User: The target is ClpS, a bacterial adapter protein for the ATP-dependent Clp protease, and the binder is an antibody Fv.

Target sequence: MIVAESTPRQKQSPQTAAQTQPAEAWRVVVLNDPVNRMSYVVMVLRRVFGFDEPRARQHMLQVHEQGRSIVWTGTREQAEAHLFSLHQWHLTAIIQADETS

Starting design: VH: EVQLLESGGGVVQPGGSLRLSCAASGFSYKTMFSNWVRQAPGRGLEWVSAIAKVGSFAYYADSVKGRFTISRDNSKNTLYLQMNSLRAEDTAVYYCAKRAFEKDEEFYARALAYWGQGTLVTVSS VL: DIVMTQSPLSLPVTPGEPASISCRSSQSLRTPGGNMILDWYLQKPGQSPQLLIYLASNTASGVPDRFSGSGSGTDFTLKISRVEAEDVGVYYCMQIFRAPITFGQGTRLEIK

Computed backbone of the complex, before any changes:
């Protein structure tokens, strides 16, 4: 069972020099789900993230072929909002702190 | 057709506990994100909790965090709300509500299309 | 938290006349994909809430044509072109853009 936090946590913010010392990054990860069709996954990614069709399809194929795809990276607060959105669309998704796999 | 039926409401003293159930009937395998919404007598709607398809990932309103636990048994197609340390302000009709996804429509929204009839929880001394 | 503010809170209407209900959010409800994650619900006396409008402007199945929604960003409007007796109840706007999910205070529509 995948466990993820449901509330935002305060993190160091890159409000002034983001490119030189970025805050802790959080990944939004879509996981493979036997119920959702490929075309549905593409549609959701376009609506939630504004991806064009080729980019959404690339992520969908990663989910299908590799079991997961990192679809967004950024602040924890923003990752939480994206996760909520993906869950509303019934995708299986988690967030993770940006770490080496 | 999807139908939602809440149960488990009743009268309880402050500090007490109750577990609410929401049984779904019809085919709802595609609508996994599920919500509890409550309405105190004569008051507006207040969202309480939600649970995502991954059953360990849950959301709570600040007013109930740490006291209420949402859970789901997918094999029974049943949603639960365990309510502990109940307070007078928790008195309300509790609804379960779900987004339904009946077909592959790209424009299906997050909206709560299905609501149960509600179950009354009264917390009084 | 995103605060949802409705106006008016009480709306007496003569049958056959139009009605308009405003909803404002404290933050934009627009996704990067362009959707407005704002819904409208009606709770008729003694009933559970029912969905009227989703994504700010789309009427739900079975909802009469006299209901329409509009708006973007932070400002949204529900309109009833000709109020009928069965429209009596409390109207709520709701955002499901981010947790916690929040509702407006409700607008009670009454026949005067």
């Amino acid at each position: 069972m995948i466990v993820a936090e449901s509330t935002p946590r305060q993190k160091q913010s890159p409000q002034t020099a983001a490119q030189t010392q970025p805050a802790e990054a959080w990944r939004v990860v879509v996981l493979n789900d036997p119920v959702n069709r490929m075309s549905y996954v593409v549609m959701v990614l376009r609506r939630v993230f504004g991806f064009d069709e080729p980019r959404a399809r690339q992520h969908m194929l990663q989910v299908h072929e590799q079991g997961r795809s990192i679809v967004w990276t950024g602040t924890r607060e923003q990752a939480e909002a994206h996760l909520f959105s993906l869950h509303q669309w019934h995708l299986t998704a988690i967030i993770q702190a940006d770490e080496t796999s | 057709e999807v139908q939602l039926l809440e149960s488990g409401g009743g009268v309880v003293q402050p500090g007490g506990s109750l577990r609410l159930s929401c049984a779904a009937s019809g085919f709802s395998y595609k609508t996994m994100f599920s919500n509890w919404v409550r309405q105190a007598p004569g008051r507006g709607l207040e969202w309480v909790s939600a649970i995502a398809k991954v059953g360990s990932f849950a959301y709570y309103a600040d007013s109930v965090k740490g006291r209420f636990t949402i859970s789901r048994d997918n094999s029974k197609n049943t949603l639960y709300l365990q309510m502990n340390s109940l307070r007078a302000e928790d008195t309300a009709v509790y609804y379960c509500a779900k987004r339904a996804f009946e077909k592959d429509e790209e424009f299906y929204a997050r909206a709560l299309a299905y609501w149960g009839q509600g179950t009354l929880v009264t917390v009084s001394s | 938290d995103i605060v949802m503010t409705q106006s008016p809170l009480s709306l007496p209407v003569t049958p056959g006349e139009p009605a308009s209900i405003s909803c404002r959010s404290s933050q934009s409800l627009r996704t990067p994909g362009g959707n407005m994650i704002l819904d409208w619900y009606l709770q008729k006396p003694g009933q559970s809430p029912q969905l009227l409008i989703y994504l700010a402007s789309n009427t739900a199945s079975g909802v009469p044509d006299r209901f329409s929604g509009s708006g973007s960003g932070t400002d949204f409007t529900l309109k009833i072109s000709r109020v009928e007796a069965e429209d009596v109840g409390v109207y709520y706007c709701m955002q499901i853009f981010r947790a916690p999910i929040t509702f407006g205070q409700g607008t009670r529509l009454e026949i005067k």

Where is the site?

Expert: It spans the target's helical stretch from A81 to W89, nearby helical residues including Y40 and R46 to F49, and loop residues such as D33, H90 and T92. Numbering runs sequentially along each chain, with no antibody scheme. All structures and changes in binding here come from computation, and no measurement confirms them.

User: What does the first trial, heavy-chain Y59V/Y108L, do?

Expert: Predicted binding is weaker. In the starting design, heavy-chain Y59 in CDR-H2 rests against target F84 and hydrogen-bonds to H87, while heavy-chain Y108 in CDR-H3 meets target W89. The variant cannot be placed reliably. Losing the rings or the hydroxyl bond could be responsible, and the starting design remains the current lead.

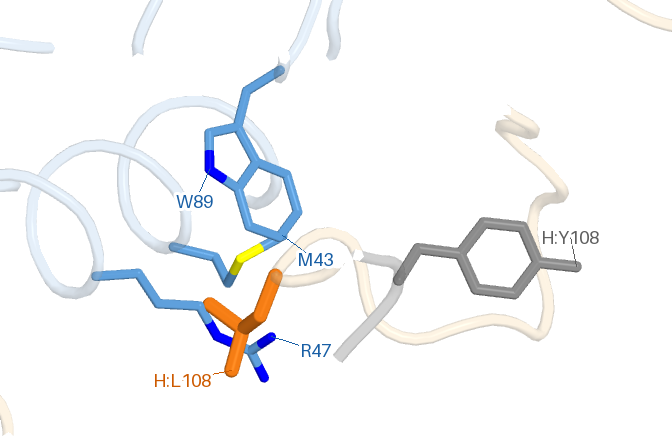
Heavy-chain Y108L near target M43, R47 and W89 on the earlier pose, with the old side chain gray, the new one orange and target residues blue. Dashes in these pictures mark polar contacts in a single prediction; only those that persist from model to model count as bonds in the text.

User: And heavy-chain F33V/F57R?

Expert: Predicted binding is about the same, so neither is kept. In CDR-H1, valine retains the phenylalanine's contacts with target H87 and Q88 but loses F84. In CDR-H2, arginine trades contact with target H87 for a salt bridge to E80. With other contacts also shifting, gains may offset losses.

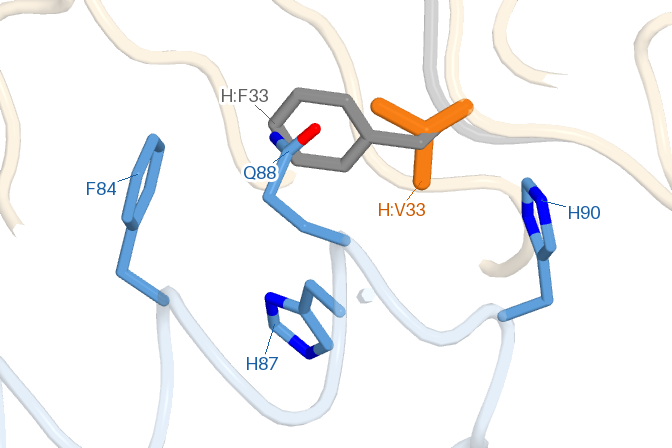
Heavy-chain F33V beside target F84, H87, Q88 and H90.

User: What about heavy-chain F57Y/R110N with light-chain T31D?

Expert: Predicted binding is much stronger, and this becomes the current lead. Heavy-chain Y57 keeps target H87 and also reaches L83 and I94. In CDR-H3, heavy-chain N110 stays against target Q88 and W89 but gives up the arginine's hydrogen bond to S85. In CDR-L1, light-chain D31 only grazes target R47, whose backbone the threonine bonds to. Broader hydrophobic contact from the tyrosine may help, but no substitution is isolated.

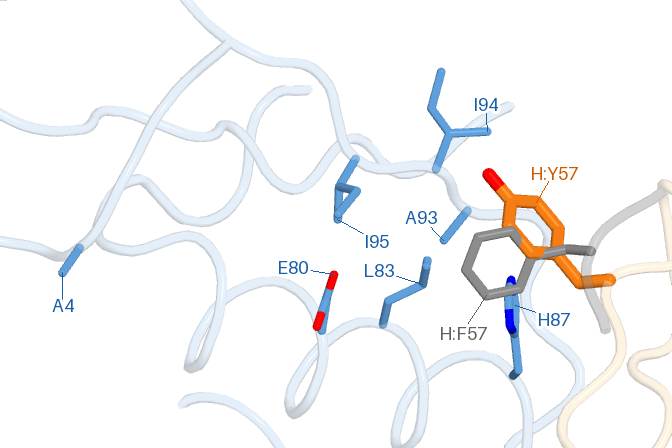
Heavy-chain F57Y among target residues including L83, H87 and I94.

User: How does heavy-chain F33S fare?

Expert: It gives weaker predicted binding and is dropped. The phenylalanine lies against target F84, H87 and Q88. Serine keeps the backbone hydrogen bond to target H90 and adds bonds to H90 and the H87 backbone, but these apparently cannot replace the nonpolar contact.

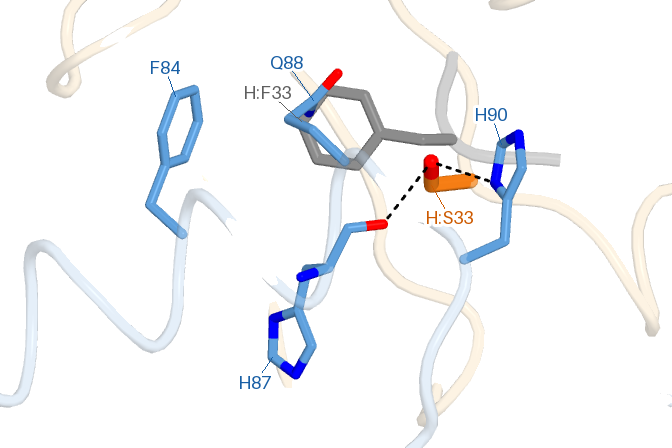
Heavy-chain F33S with target F84, H87, Q88 and H90.

User: What happens with light-chain I101F?

Expert: Predicted binding is far weaker, so isoleucine stays. This CDR-L3 residue sits against target F84, and with phenylalanine no dependable arrangement of the complex emerges. A rigid ring may be too bulky for that space.

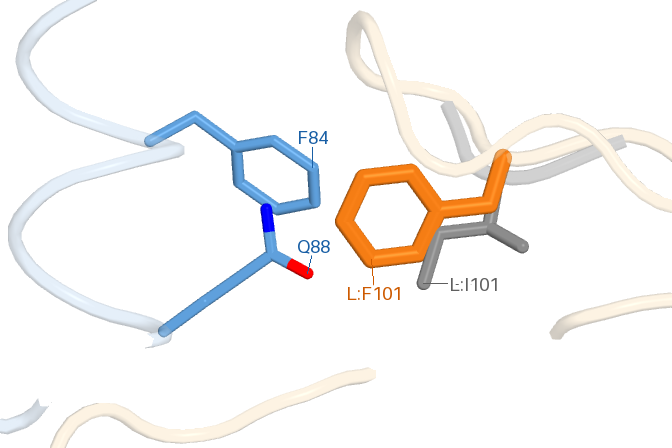
Light-chain I101F near target F84 and Q88, laid onto the earlier pose.

User: And heavy-chain E106Y with light-chain L55I/F97L?

Expert: The set is left behind, as predicted binding is weaker. Heavy-chain E106 in CDR-H3 forms a salt bridge with target R47 and touches W89, whereas tyrosine makes no lasting contact. Light-chain position 55 brushes target R47 either way, and light-chain 97 loses a faint touch on target F84. The lost charge pair is a plausible cause, though it is not tested alone.

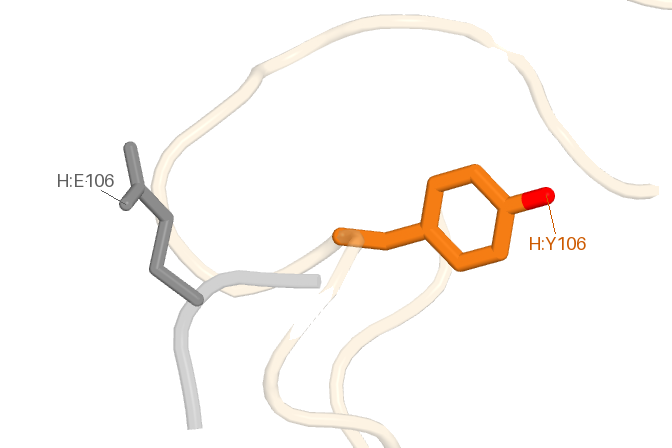
Heavy-chain E106Y on the new pose, with no target residue close enough to draw.

User: What does light-chain P32S do?

Expert: Predicted binding weakens, and the current lead stands. Proline in CDR-L1 nestles against target V48 and F49, while serine keeps only F49. The small polar side chain seems to offer nothing in return for the lost contact.

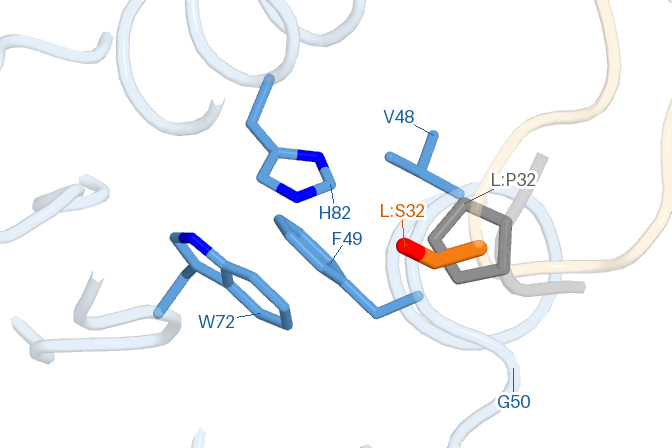
Light-chain P32S near target V48, F49, G50, W72 and H82.

User: How about light-chain I37E?

Expert: Predicted binding is stronger, making this the current lead. The CDR-L1 isoleucine has no consistent target contact, and glutamate just skims target W89. Elsewhere, the heavy-chain Y108 backbone gains a hydrogen bond to target R47, while heavy-chain F101 loses target H90. The effect may be indirect, since the glutamate's own contact explains little.

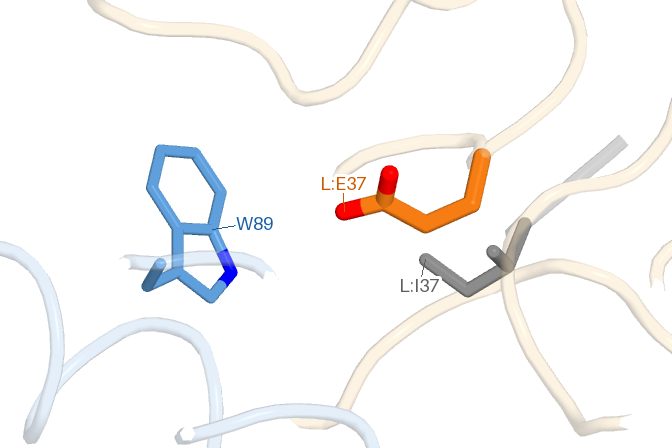
Light-chain I37E beside target W89.

User: What follows from heavy-chain Y59E with light-chain A99L?

Expert: Much weaker predicted binding, so both are discarded. Heavy-chain Y59 and light-chain A99, in CDR-L3, both touch target F84, and the variant has no trustworthy placement. Glutamate puts charge where a ring meets that hydrophobic residue, and leucine may crowd it. Either could be the cause.

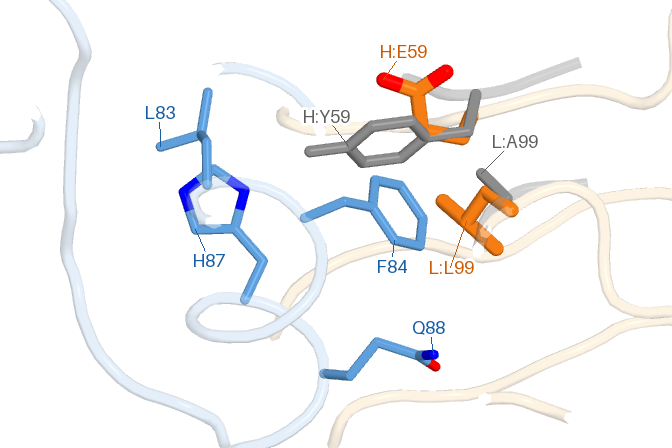
Heavy-chain Y59E and light-chain A99L around target L83, F84, H87 and Q88.

User: And heavy-chain F33W?

Expert: Predicted binding is essentially unchanged, and phenylalanine stays. Tryptophan keeps the contacts with target F84, H87 and Q88 and the backbone bond to H90. The larger ring appears to fit without reaching anything new.

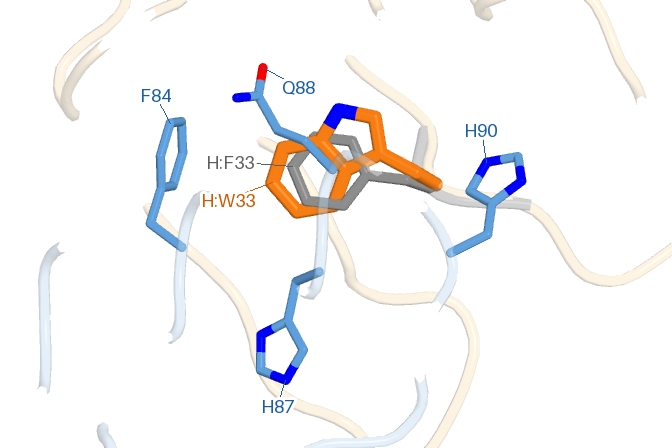
Heavy-chain F33W with target F84, H87, Q88 and H90, shown on the new pose.

User: What about heavy-chain M32V/F33Y with light-chain P32S?

Expert: Together they make predicted binding far weaker, and none is kept. Heavy-chain V32 touches target H90 as methionine does, but heavy-chain Y33 loses target F84 and the backbone bond to H90. Light-chain S32 again loses target V48. That serine is unfavorable alone in the earlier trial, and the tyrosine's hydroxyl may add a poor fit.

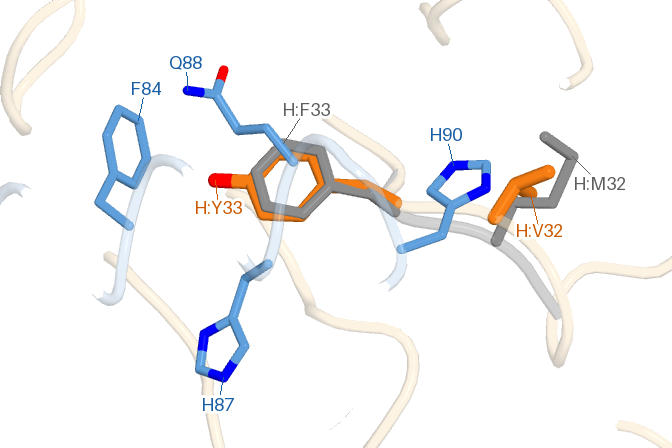
Heavy-chain M32V/F33Y beside target F84, H87, Q88 and H90.

User: How does heavy-chain F33V/N110D with light-chain R98Y turn out?

Expert: Predicted binding is far weaker, leaving the current lead in place. In the lead, heavy-chain F33 covers target F84, H87 and Q88, heavy-chain N110 meets target Q88 and W89, and light-chain R98 touches target A81. The variant's position is too uncertain to give new contacts. The valine is tolerated in an earlier combination, so the added negative charge or the new ring may contribute.

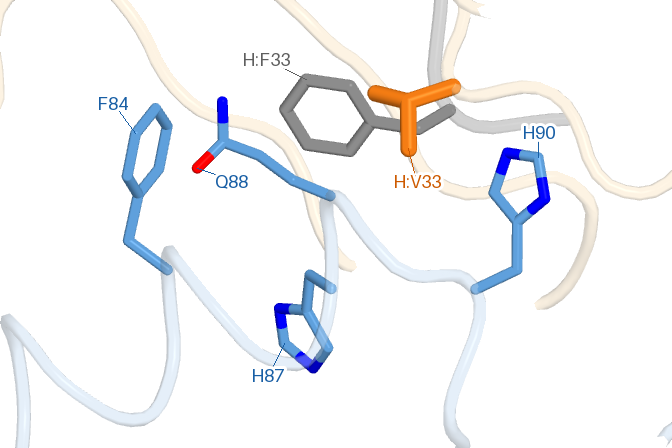
Heavy-chain F33V near target F84, H87, Q88 and H90, laid onto the earlier pose.

User: And heavy-chain F101W with light-chain P32G?

Expert: This pair has stronger predicted binding and becomes the current lead. In CDR-H3, tryptophan reaches target Y40 and H90, where the lead's phenylalanine holds no steady contact. Glycine exchanges proline's contacts with target V48 and F49 for a backbone-to-backbone hydrogen bond with V48. It may permit a loop shape that serine does not favor, but the credit cannot be divided.

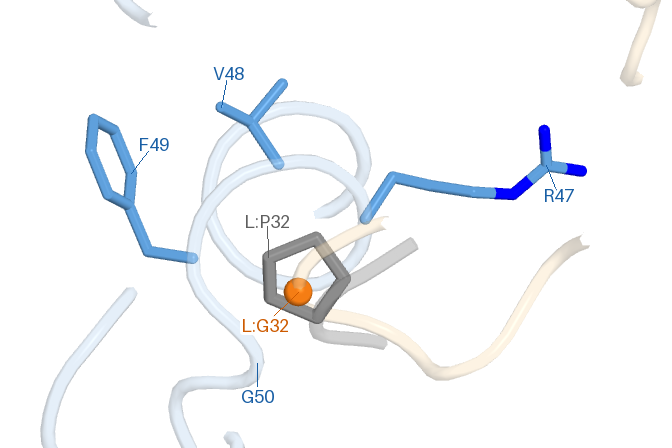
Light-chain P32G beside target R47, V48, F49 and G50.

User: What does heavy-chain M32S/W101I/K103Q do?

Expert: There is little change in predicted binding, so the current lead holds. Heavy-chain S32 has only a faint hold on target H90 compared with methionine, heavy-chain I101 loses target Y40 and H90, and heavy-chain 103 has no stable contact either way. These losses do not explain the even result, which cautions against crediting the tryptophan for the previous gain.

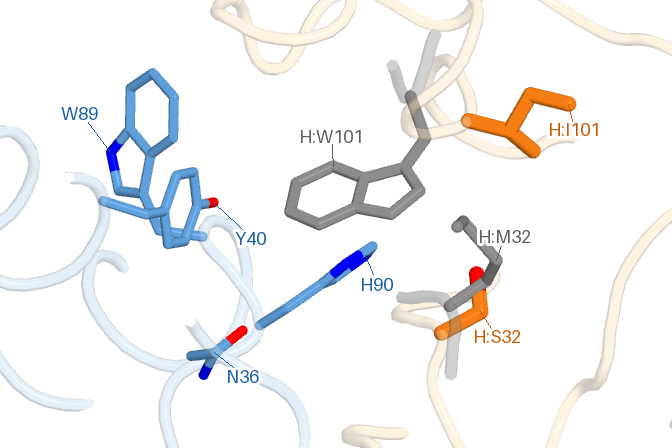
Heavy-chain M32S/W101I near target N36, Y40, W89 and H90.

User: How about heavy-chain Y108P?

Expert: Predicted binding becomes much weaker, and tyrosine stays. It only lightly touches target R47 and W89, while proline grazes M43 and W89, and the binder shifts on the target. Proline restricts the backbone and lacks an amide hydrogen, so a distorted CDR-H3 may matter more than these faint contacts.

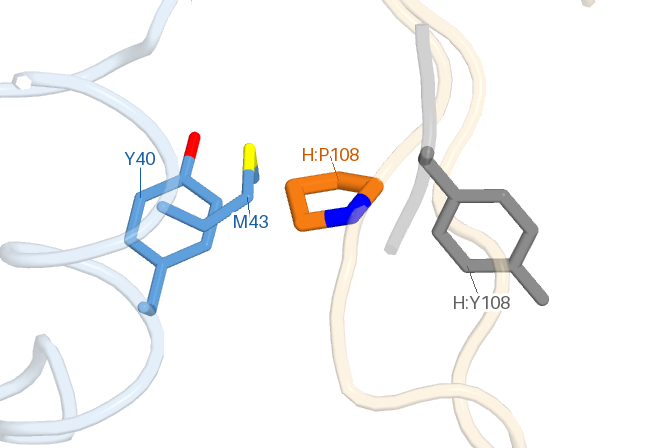
Heavy-chain Y108P near target Y40 and M43, shown on the new pose.

User: And heavy-chain K53D?

Expert: It is dropped, with weaker predicted binding. The CDR-H2 lysine forms a salt bridge with target D33, lies against H90 and hydrogen-bonds to the H90 backbone. Aspartate scarcely reaches target H90, and heavy-chain F33 and R99 lose their links to it too. The reversed charge probably repels target D33 and loosens this corner.

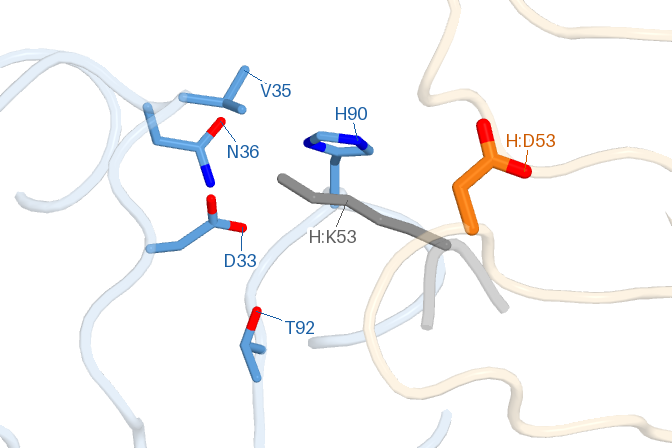
Heavy-chain K53D among target D33, V35, N36, H90 and T92.

User: Which design is best overall?

Expert: The one carrying heavy-chain F57Y/F101W/R110N and light-chain T31D/P32G/I37E. Its predicted binding is much stronger than the starting design's, and its interface is modelled with confidence.

Final design: VH: EVQLLESGGGVVQPGGSLRLSCAASGFSYKTMFSNWVRQAPGRGLEWVSAIAKVGSYAYYADSVKGRFTISRDNSKNTLYLQMNSLRAEDTAVYYCAKRAWEKDEEFYANALAYWGQGTLVTVSS VL: DIVMTQSPLSLPVTPGEPASISCRSSQSLRDGGGNMELDWYLQKPGQSPQLLIYLASNTASGVPDRFSGSGSGTDFTLKISRVEAEDVGVYYCMQIFRAPITFGQGTRLEIK

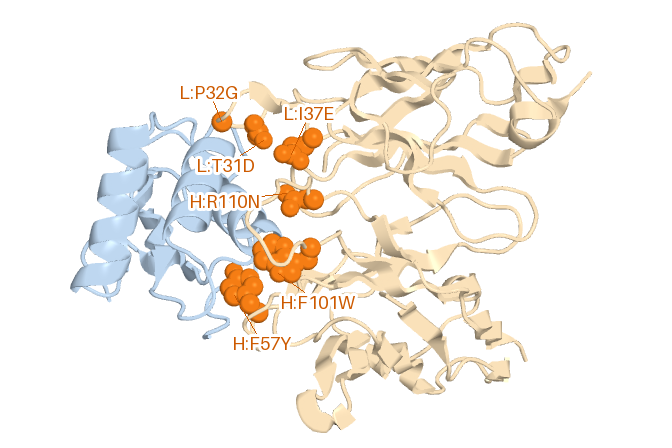
The whole final complex, with the target pale blue, the binder pale orange and side chains that differ from the start as orange spheres.

User: What does this target want from a binder?

Expert: The predictions favor close hydrophobic and aromatic contact around target F84, H87 and Q88. That means phenylalanine or tryptophan at heavy-chain 33, tyrosine at heavy-chain 57 and 59, and aliphatic residues such as light-chain A99 and I101. The support for heavy-chain Y57 and Y59 and light-chain A99 comes only from combined substitutions.

Near target D33 and H90, they favor a long, positive side chain, as in heavy-chain K53. Heavy-chain R99 and N110 cover target Q88 and W89. Along target R47 and V48, the best design uses backbone hydrogen bonds from light-chain G32 and G33. Glutamate is favored at light-chain 37 and, less certainly, at heavy-chain 106.

The predictions argue against serine at heavy-chain 33 or light-chain 32, aspartate at heavy-chain 53, proline at heavy-chain 108 and phenylalanine at light-chain 101.